A phenylalanine on one of the target's helices stands at the centre of this site, a large nonpolar ring with charged side chains and a short loop for neighbours. The target is a Holliday junction resolvase from an unclassified Caudoviricetes virus, or possibly one domain of it, and the binder is a nanobody of 119 residues. All structures and outcomes described here are model predictions, not experimental measurements.

The target's sequence is: MRRCIILATRDYSDRQEQHIAKVTGGKVQSNSGGTRFGGGDVHTDKFFIEAKTPTKKQTSFTIKKEWISKMREQAFEQGKEEAVLAFRFDPDIDTDLYVLSQRQFLEYLRFREQEV

The starting nanobody is: QVQLVESGGGLVQAGGSLRLSCAASGYTSSIKAVGWYRQAPGKERELVAGIYSNTDYTYYADSVKGRFTISRDNAKNTVYLQMNSLKPEDTAVYYCAAKLRRGSGFDYWGQGTQVTVSS

The predicted pose of the binder on its target:
């Protein structure tokens, strides 16, 4: 009975990471070196993407400051120029939201505001 | 291929400031990132601040945010760490380290410079 709950948690995080890798063209990384819970990160050429998902549908999501600090440290040490947090409210729906820093958002804003 | 030389360490009173320099020589165009690490006696080395050679991305450890500023001068191949509002817990040997574009990690390290903050 309790093994099913543990497997469901792992399956949701694996599903999220695989989906993010697919849509970004990145690669799922093993949970060695930085992750205690079997969750992982997805790396592209320049991005370190930390993925978080609940095990049940939620109407809110709390972002912890330590997650941002740790992922940025890990991203820098692994030579990734960008770090973002990806999360979803519903573990069964493959739609993630991405948390950007002010600098990252302003870069996106300038790109979208340019006529070229 | 790359050599790093730190300077600017010393003894300073709590609340004071120091500026560390990391001068790079050799094949400097291959440097992707420079990090400042520190190691206090009996503690593991920790990353304090970092900067990339070709973006404005910087990293700061929580313990130094708002007090330390990393910057670079690409013409001089030098990275600076401005350390303000220094505390006794900032006492450590400070190392700069470089990650090359084709390297897997931070493979090039300076000799270290001692920073001592007295209360």
């Amino acid at each position: 009975m309790r093994r099913c709950i543990i497997l469901a948690t792992r399956d949701y995080s694996d599903r999220q990471e695989q989906h993010i890798a697919k849509v970004t063209g990145g690669k799922v990384q093993s949970n060695s070196g930085g992750t205690r819970f079997g969750g992982g990160d997805v790396h592209t050429d320049k991005f370190f993407i930390e993925a978080k998902t609940p095990t049940k549908k939620q109407t809110s999501f709390t972002i912890k400051k330590e997650w941002i600090s740790k992922m940025r440290e890990q991203a820098f040490e692994q030579g990734k120029e960008e770090a973002v947090l990806a999360f979803r409210f519903d573990p069964d729906i493959d739609t993630d939201l991405y948390v950007l820093s002010q600098r990252q958002f302003l870069e996106y804003l300038r790109f979208r505001e340019q006529e070229v | 291929q790359v050599q790093l030389v730190e300077s600017g360490g010393g003894l300073v009173q709590a609340g004071g400031s120091l500026r560390l320099s990391c001068a790079a020589s050799g094949y400097t165009s291959s440097i992707k990132a420079v990090g400042w690490y520190r190691q206090a006696p009996g503690k593991e080395r920790e990353l304090v601040a970092g900067i990339y050679s070709n973006t404005d991305y910087t990293y700061y450890a929580d313990s130094v945010k708002g007090r330390f500023t990393i910057s670079r001068d690409n013409a001089k191949n030098t990275v600076y760490l401005q350390m303000n509002s220094l505390k006794p817990e900032d006492t450590a040997v400070y190392y700069c380290a470089a990650k090359l574009r084709r390297g897997s990690g931070f493979d090039y390290w300076g000799q270290g410079t001692q920073v001592t903050v007295s209360s």

Residues are numbered sequentially along each chain, not by an antibody scheme. The target's phenylalanine is F76. It shares a helical stretch with S69, R72, E73 and E77, which leads into a loop made of G79, K80 and E81.

In the starting design, the binder's A33, L47, Y52, Y59 and F106 gather around F76. Binder K32 hydrogen-bonds to the backbone of target G79, while the framework residues Y37 and D62 hydrogen-bond to target E77 and S69, respectively. Each step alters the running best, which at first is this design.

The first step, Y57→S, brings essentially no change in predicted binding. The tyrosine, in the binder's CDR2, lies against target E81, whereas the much shorter serine only grazes it. Giving up that contact at no evident cost suggests that the ring contributes little here. The running best keeps Y57.

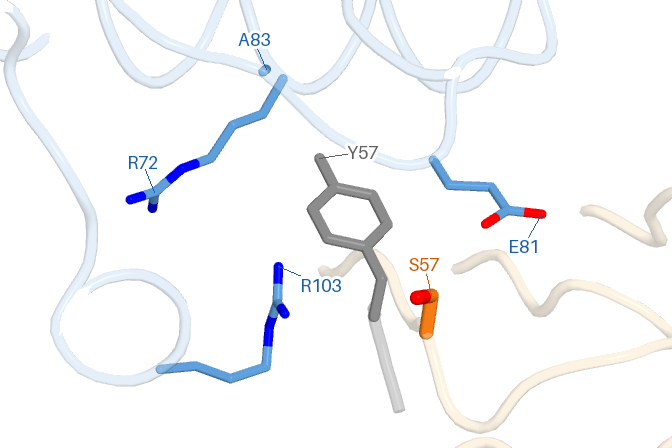
Y57→S near target R72, E81, A83 and R103, with the old side chain in gray, the new one in orange and target residues in blue. In every panel, a dashed line is a polar contact in that particular model; the text counts only contacts that most of the models share.

The binder with Y59→T is predicted to underperform the running best. Y59, also in CDR2, rests on R72, E73 and F76 along the target helix, and with threonine the binder cannot be placed reliably. A tyrosine offers a broad face to both an aromatic ring and the carbon stems of charged side chains, and threonine is probably too small to span them. The change is dropped.

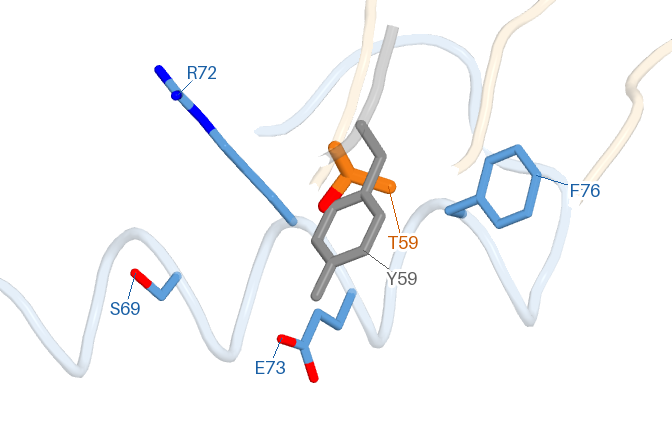
Y59→T beside target S69, R72, E73 and F76.

Next door in CDR2, T58→A does not appreciably alter modelled binding. T58 hydrogen-bonds to target R72 through its backbone, while the alanine makes no consistent contact with the target. The bond therefore appears dispensable, but nothing is gained and T58 stays.

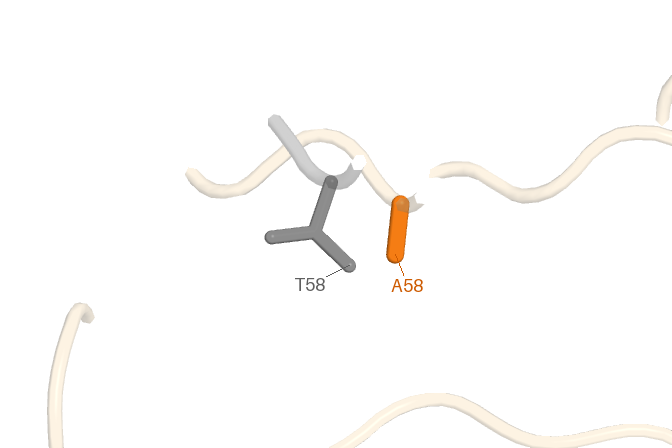
T58→A, with no target residue close enough to be drawn.

Next to the running best, the variant with Y57→N and Y59→S is expected to bind the target worse. Small polar side chains replace the tyrosine on target E81 and the tyrosine on R72, E73 and F76, and no dependable pose emerges. The earlier single changes make position 59 the likelier cause, although this pair cannot separate the two. Neither change is kept.

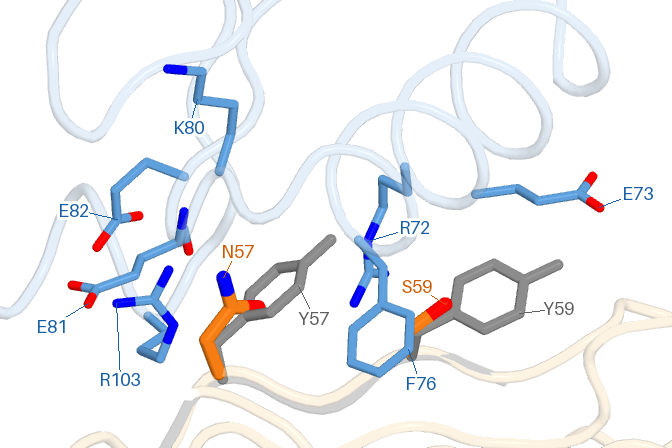
Y57→N and Y59→S laid onto the earlier design's pose, near target R72, E73, F76, E81 and R103.

In this model, T58→V appears to leave the binder no better or worse at binding the target. Valine has nearly the shape of threonine, with a methyl group in place of the hydroxyl. As with alanine, the backbone bond to target R72 lapses and no stable contact replaces it, which supports the view that this position matters little to the interface. The running best is unchanged.

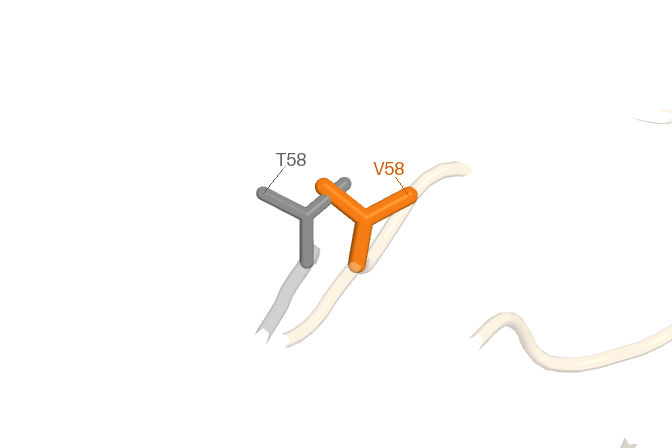
T58→V, with no target residue near enough to appear.

With Y59→K, the binder's predicted engagement with the target fades. The tyrosine's packing on R72, E73 and F76 gives way to an uncertain placement. Lysine is long and could in principle pair with target E73, but it lacks a flat face and would bring a positive charge near R72. Reach alone seems no substitute for the tyrosine, which is retained.

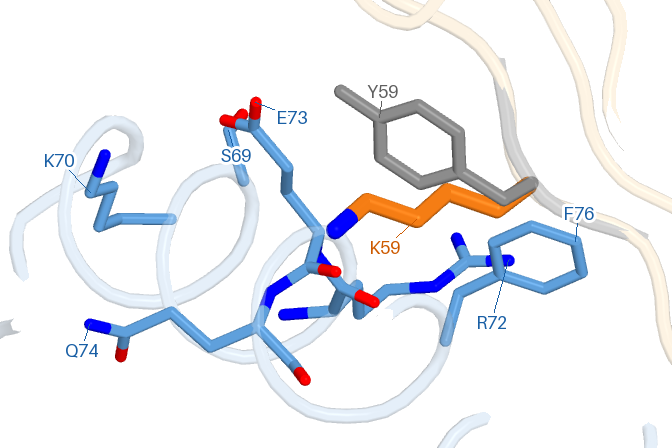
Y59→K laid onto the earlier design's pose, with target S69, R72, E73 and F76 among the residues shown.

For A33→P, the computed change in binding is a decrease. The small CDR1 alanine sits directly against target F76, and the proline variant finds no convincing pose. Proline is also nonpolar, but it adds bulk, restricts the backbone and removes an amide hydrogen, any of which might disturb a close fit. A33 stays.

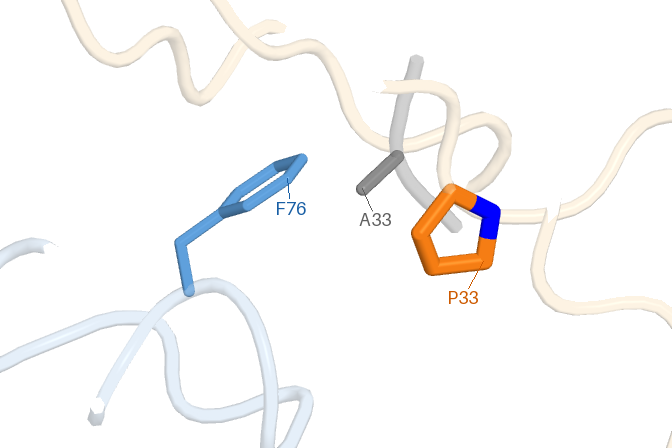
A33→P next to target F76.

The binder with V34→N and G35→Y is predicted to fall short of the running best. Both original CDR1 residues make only glancing contact with target F76, and the variant's position on the target is unresolved. In nanobodies, the residue corresponding to V34 usually points into the core, where asparagine would fit poorly, and a tyrosine needs far more room than a glycine. Either could be responsible, and both are discarded.

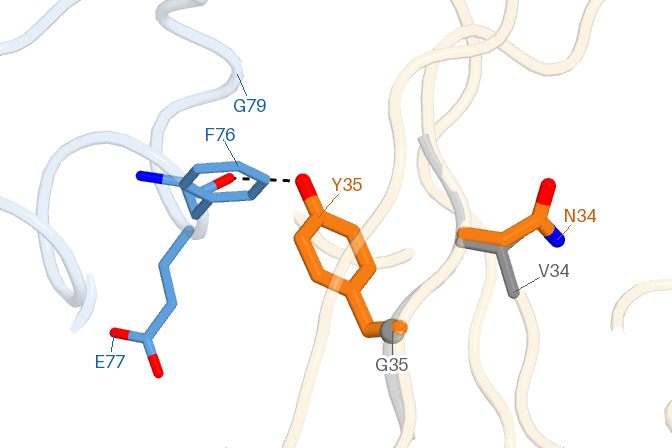
V34→N and G35→Y near target F76, E77 and G79.

In CDR3, K99→N leaves modelled binding about where it was. The lysine lies against target G79, while the shorter, neutral asparagine merely brushes E77 and G79. Neither the length nor the charge of the lysine seems essential in this design. With no advantage to the change, K99 remains.

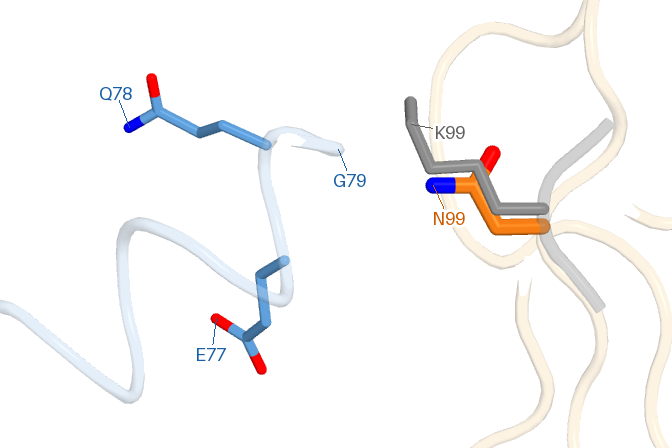
K99→N beside target E77, Q78 and G79.

Compared with the running best, the variant with Y57→R and Y59→F binds worse in the prediction. The original tyrosines cover target E81 and the R72, E73 and F76 patch, but their replacements yield no trustworthy pose. Arginine might pair with E81, yet it would also approach the target's R72 and R103. Phenylalanine keeps the ring at position 59 and loses only the hydroxyl. Because the changes come together, the step does not show that this hydroxyl is needed. Both are set aside.

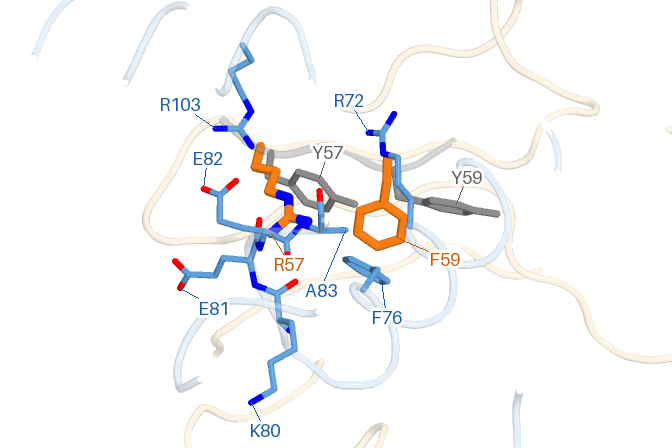
Y57→R and Y59→F laid onto the earlier design's pose, near target R72, F76, E81 and R103.

In this model, I51→V with T55→S appears to leave the binder better at binding the target. Both changes trim a carbon from a CDR2 side chain. Position 51 only skims target F76, before and after. Position 55 goes from scarcely touching target E81 to hydrogen-bonding with it, a natural pairing of hydroxyl and carboxylate. That bond is a plausible source of the gain, but neither change is tested alone. Both enter the running best.

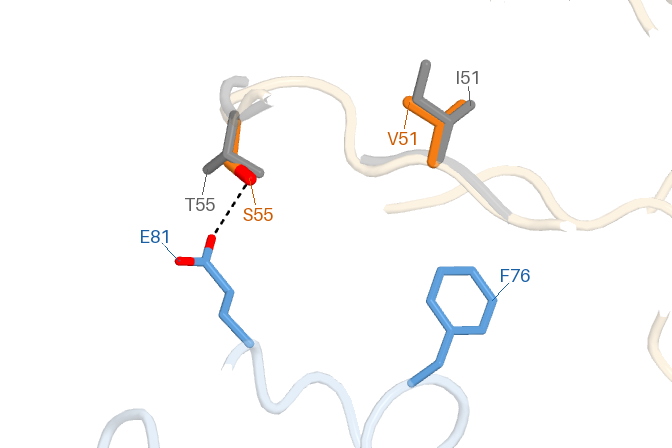
I51→V and T55→S near target F76 and E81, with the old binder laid onto the new pose.

The F106→I variant's predicted engagement with the target fades sharply. F106, in CDR3, presses against target F76 and E77, and with isoleucine the binder has no well-defined placement. Isoleucine preserves the nonpolar character, but it branches close to the backbone and may fit badly where a flat ring lay. The running best keeps F106.

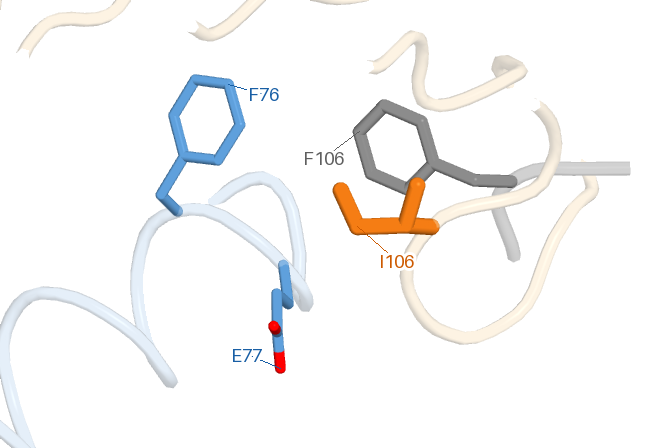
F106→I beside target F76 and E77.

For V34→P, the computed change in binding is a large decrease. The valine hardly touches target F76, so lost contact does little to explain why the variant has no reliable pose. More probably, proline distorts the strand leading out of CDR1, and with it the neighbouring K32 and A33. The earlier asparagine variant is also consistent with a structural role for V34, which is kept.

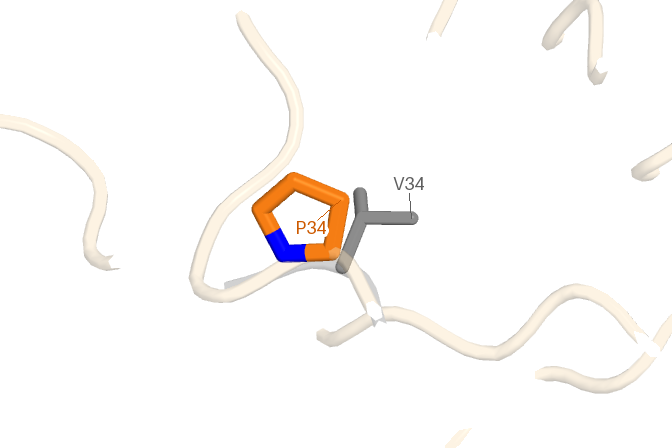
V34→P laid onto the earlier design's pose, with no target residue close enough to be drawn.

The binder with Y52→F is predicted to outbind the running best. This CDR2 tyrosine hydrogen-bonds to the target backbone at F76 and K80 while lying against F76, G79 and E81. Phenylalanine gives up the hydrogen bonding, keeps that packing and extends it to K80. The ring appears to be what this spot rewards: without a hydroxyl to position and strip of water, it may settle more easily between helix and loop. F52 is carried forward.

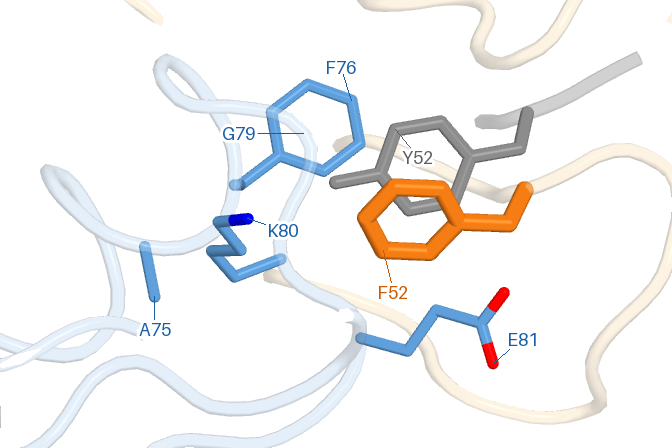
Y52→F among target A75, F76, G79, K80 and E81.

In this binder, Y57→I boosts predicted binding. The tyrosine rests on target E81, whereas isoleucine reaches R103 as well, and elsewhere binder K99 gains contact with target Q78. A compact nonpolar side chain can lie against the carbon portions of glutamate and arginine while leaving their charged tips in water. That would also fit the earlier serine result, since serine offers little surface for such packing. I57 joins the running best.

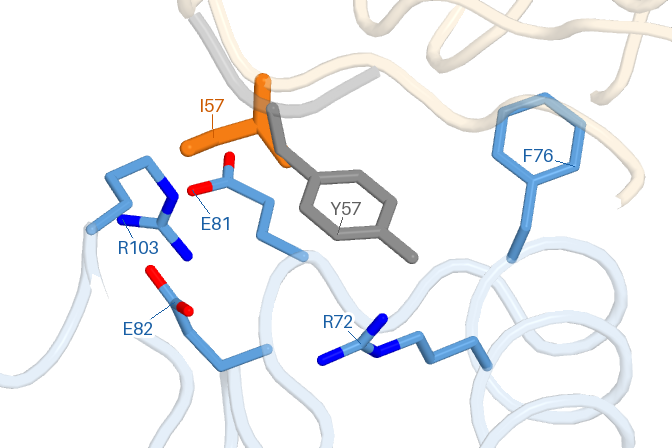
Y57→I near target R72, F76, E81, E82 and R103.

Next to the running best, the F106→S variant is expected to bind the target about equally well. The ring's packing on target F76 and E77 disappears, and serine makes no lasting contact of its own. The binder's other residues adjust: Y37 packs against E77, and K99 leaves Q78 and G79 to lie on F76 and hydrogen-bond to the backbone of E77. A small residue may thus leave room for neighbours to compensate, where isoleucine might obstruct them. The ring is evidently replaceable in this design, but without a gain F106 stays.

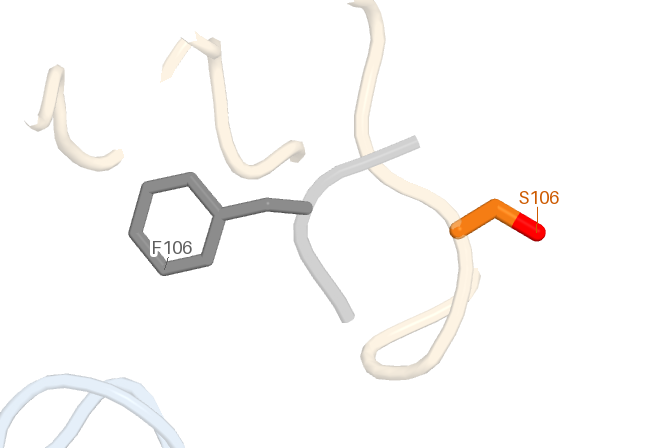
F106→S, with the old binder laid onto the new pose and no target residue close enough to be drawn.

In this model, G50→M with F106→I appears to leave the binder far worse at binding the target. The CDR2 glycine is only just in contact with target F76, whereas methionine packs against it, and I106 touches F76 and E77 as the phenylalanine did. Binder Y37, L47 and D62 gain contacts with target F76, E73 and K65, respectively. However, binder F52 loses F76, and Y59 loses both E73 and F76. The added bulk may displace these rings, but F106→I already fared badly alone on an earlier design, so methionine's share is unclear. Neither change is adopted.

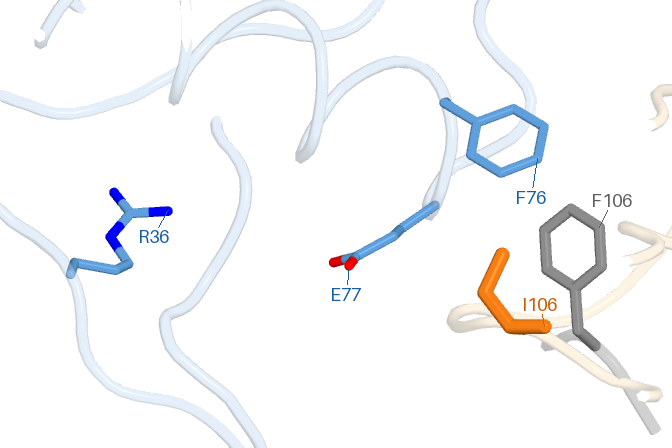
F106→I with target R36, F76 and E77.

The best design overall carries I51→V, T55→S, Y52→F and Y57→I. It is predicted to bind far better than the starting nanobody, and its modelled interface is moderately confident.

Its sequence is: QVQLVESGGGLVQAGGSLRLSCAASGYTSSIKAVGWYRQAPGKERELVAGVFSNSDITYYADSVKGRFTISRDNAKNTVYLQMNSLKPEDTAVYYCAAKLRRGSGFDYWGQGTQVTVSS

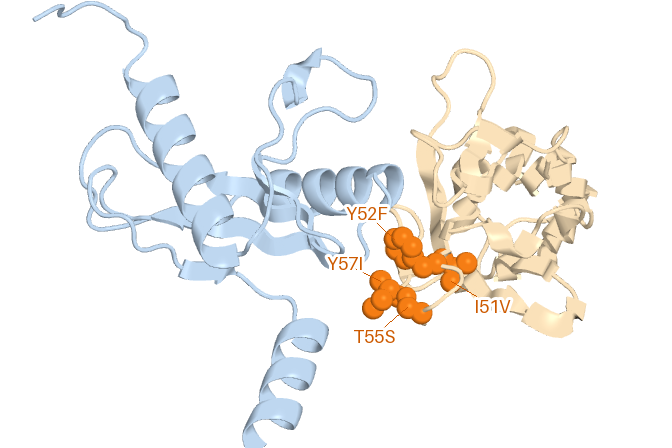
The whole final complex, with the target in pale blue, the binder in pale orange and the side chains that differ from the start as orange spheres.

The predictions favor a binder that surrounds target F76 with well-fitted, largely nonpolar surfaces. They favor phenylalanine at binder position 52, between F76 and the G79 to E81 loop, tyrosine at 59 across R72, E73 and F76, and a small alanine at 33. L47 and F106 complete the enclosure, although serine is tolerated at 106. At the edge, isoleucine at 57 suits target E81 and R103. V51 and S55 are favored as a pair, though the serine's bond to E81 is not evident in the final interface. Binder K32, Y37 and D62 keep their hydrogen bonds to target G79, E77 and S69, but no step tests their importance, and positions 58 and 99 accept the substitutions tried.

The predictions disfavor proline at binder positions 33 and 34, threonine or lysine at 59, and isoleucine at 106. Bulky replacements for G35 and G50 also call for caution, though each is tried only alongside another change. Around F76, a close fit that keeps the binder's rings at 52 and 59 in place seems to count for more than added bulk.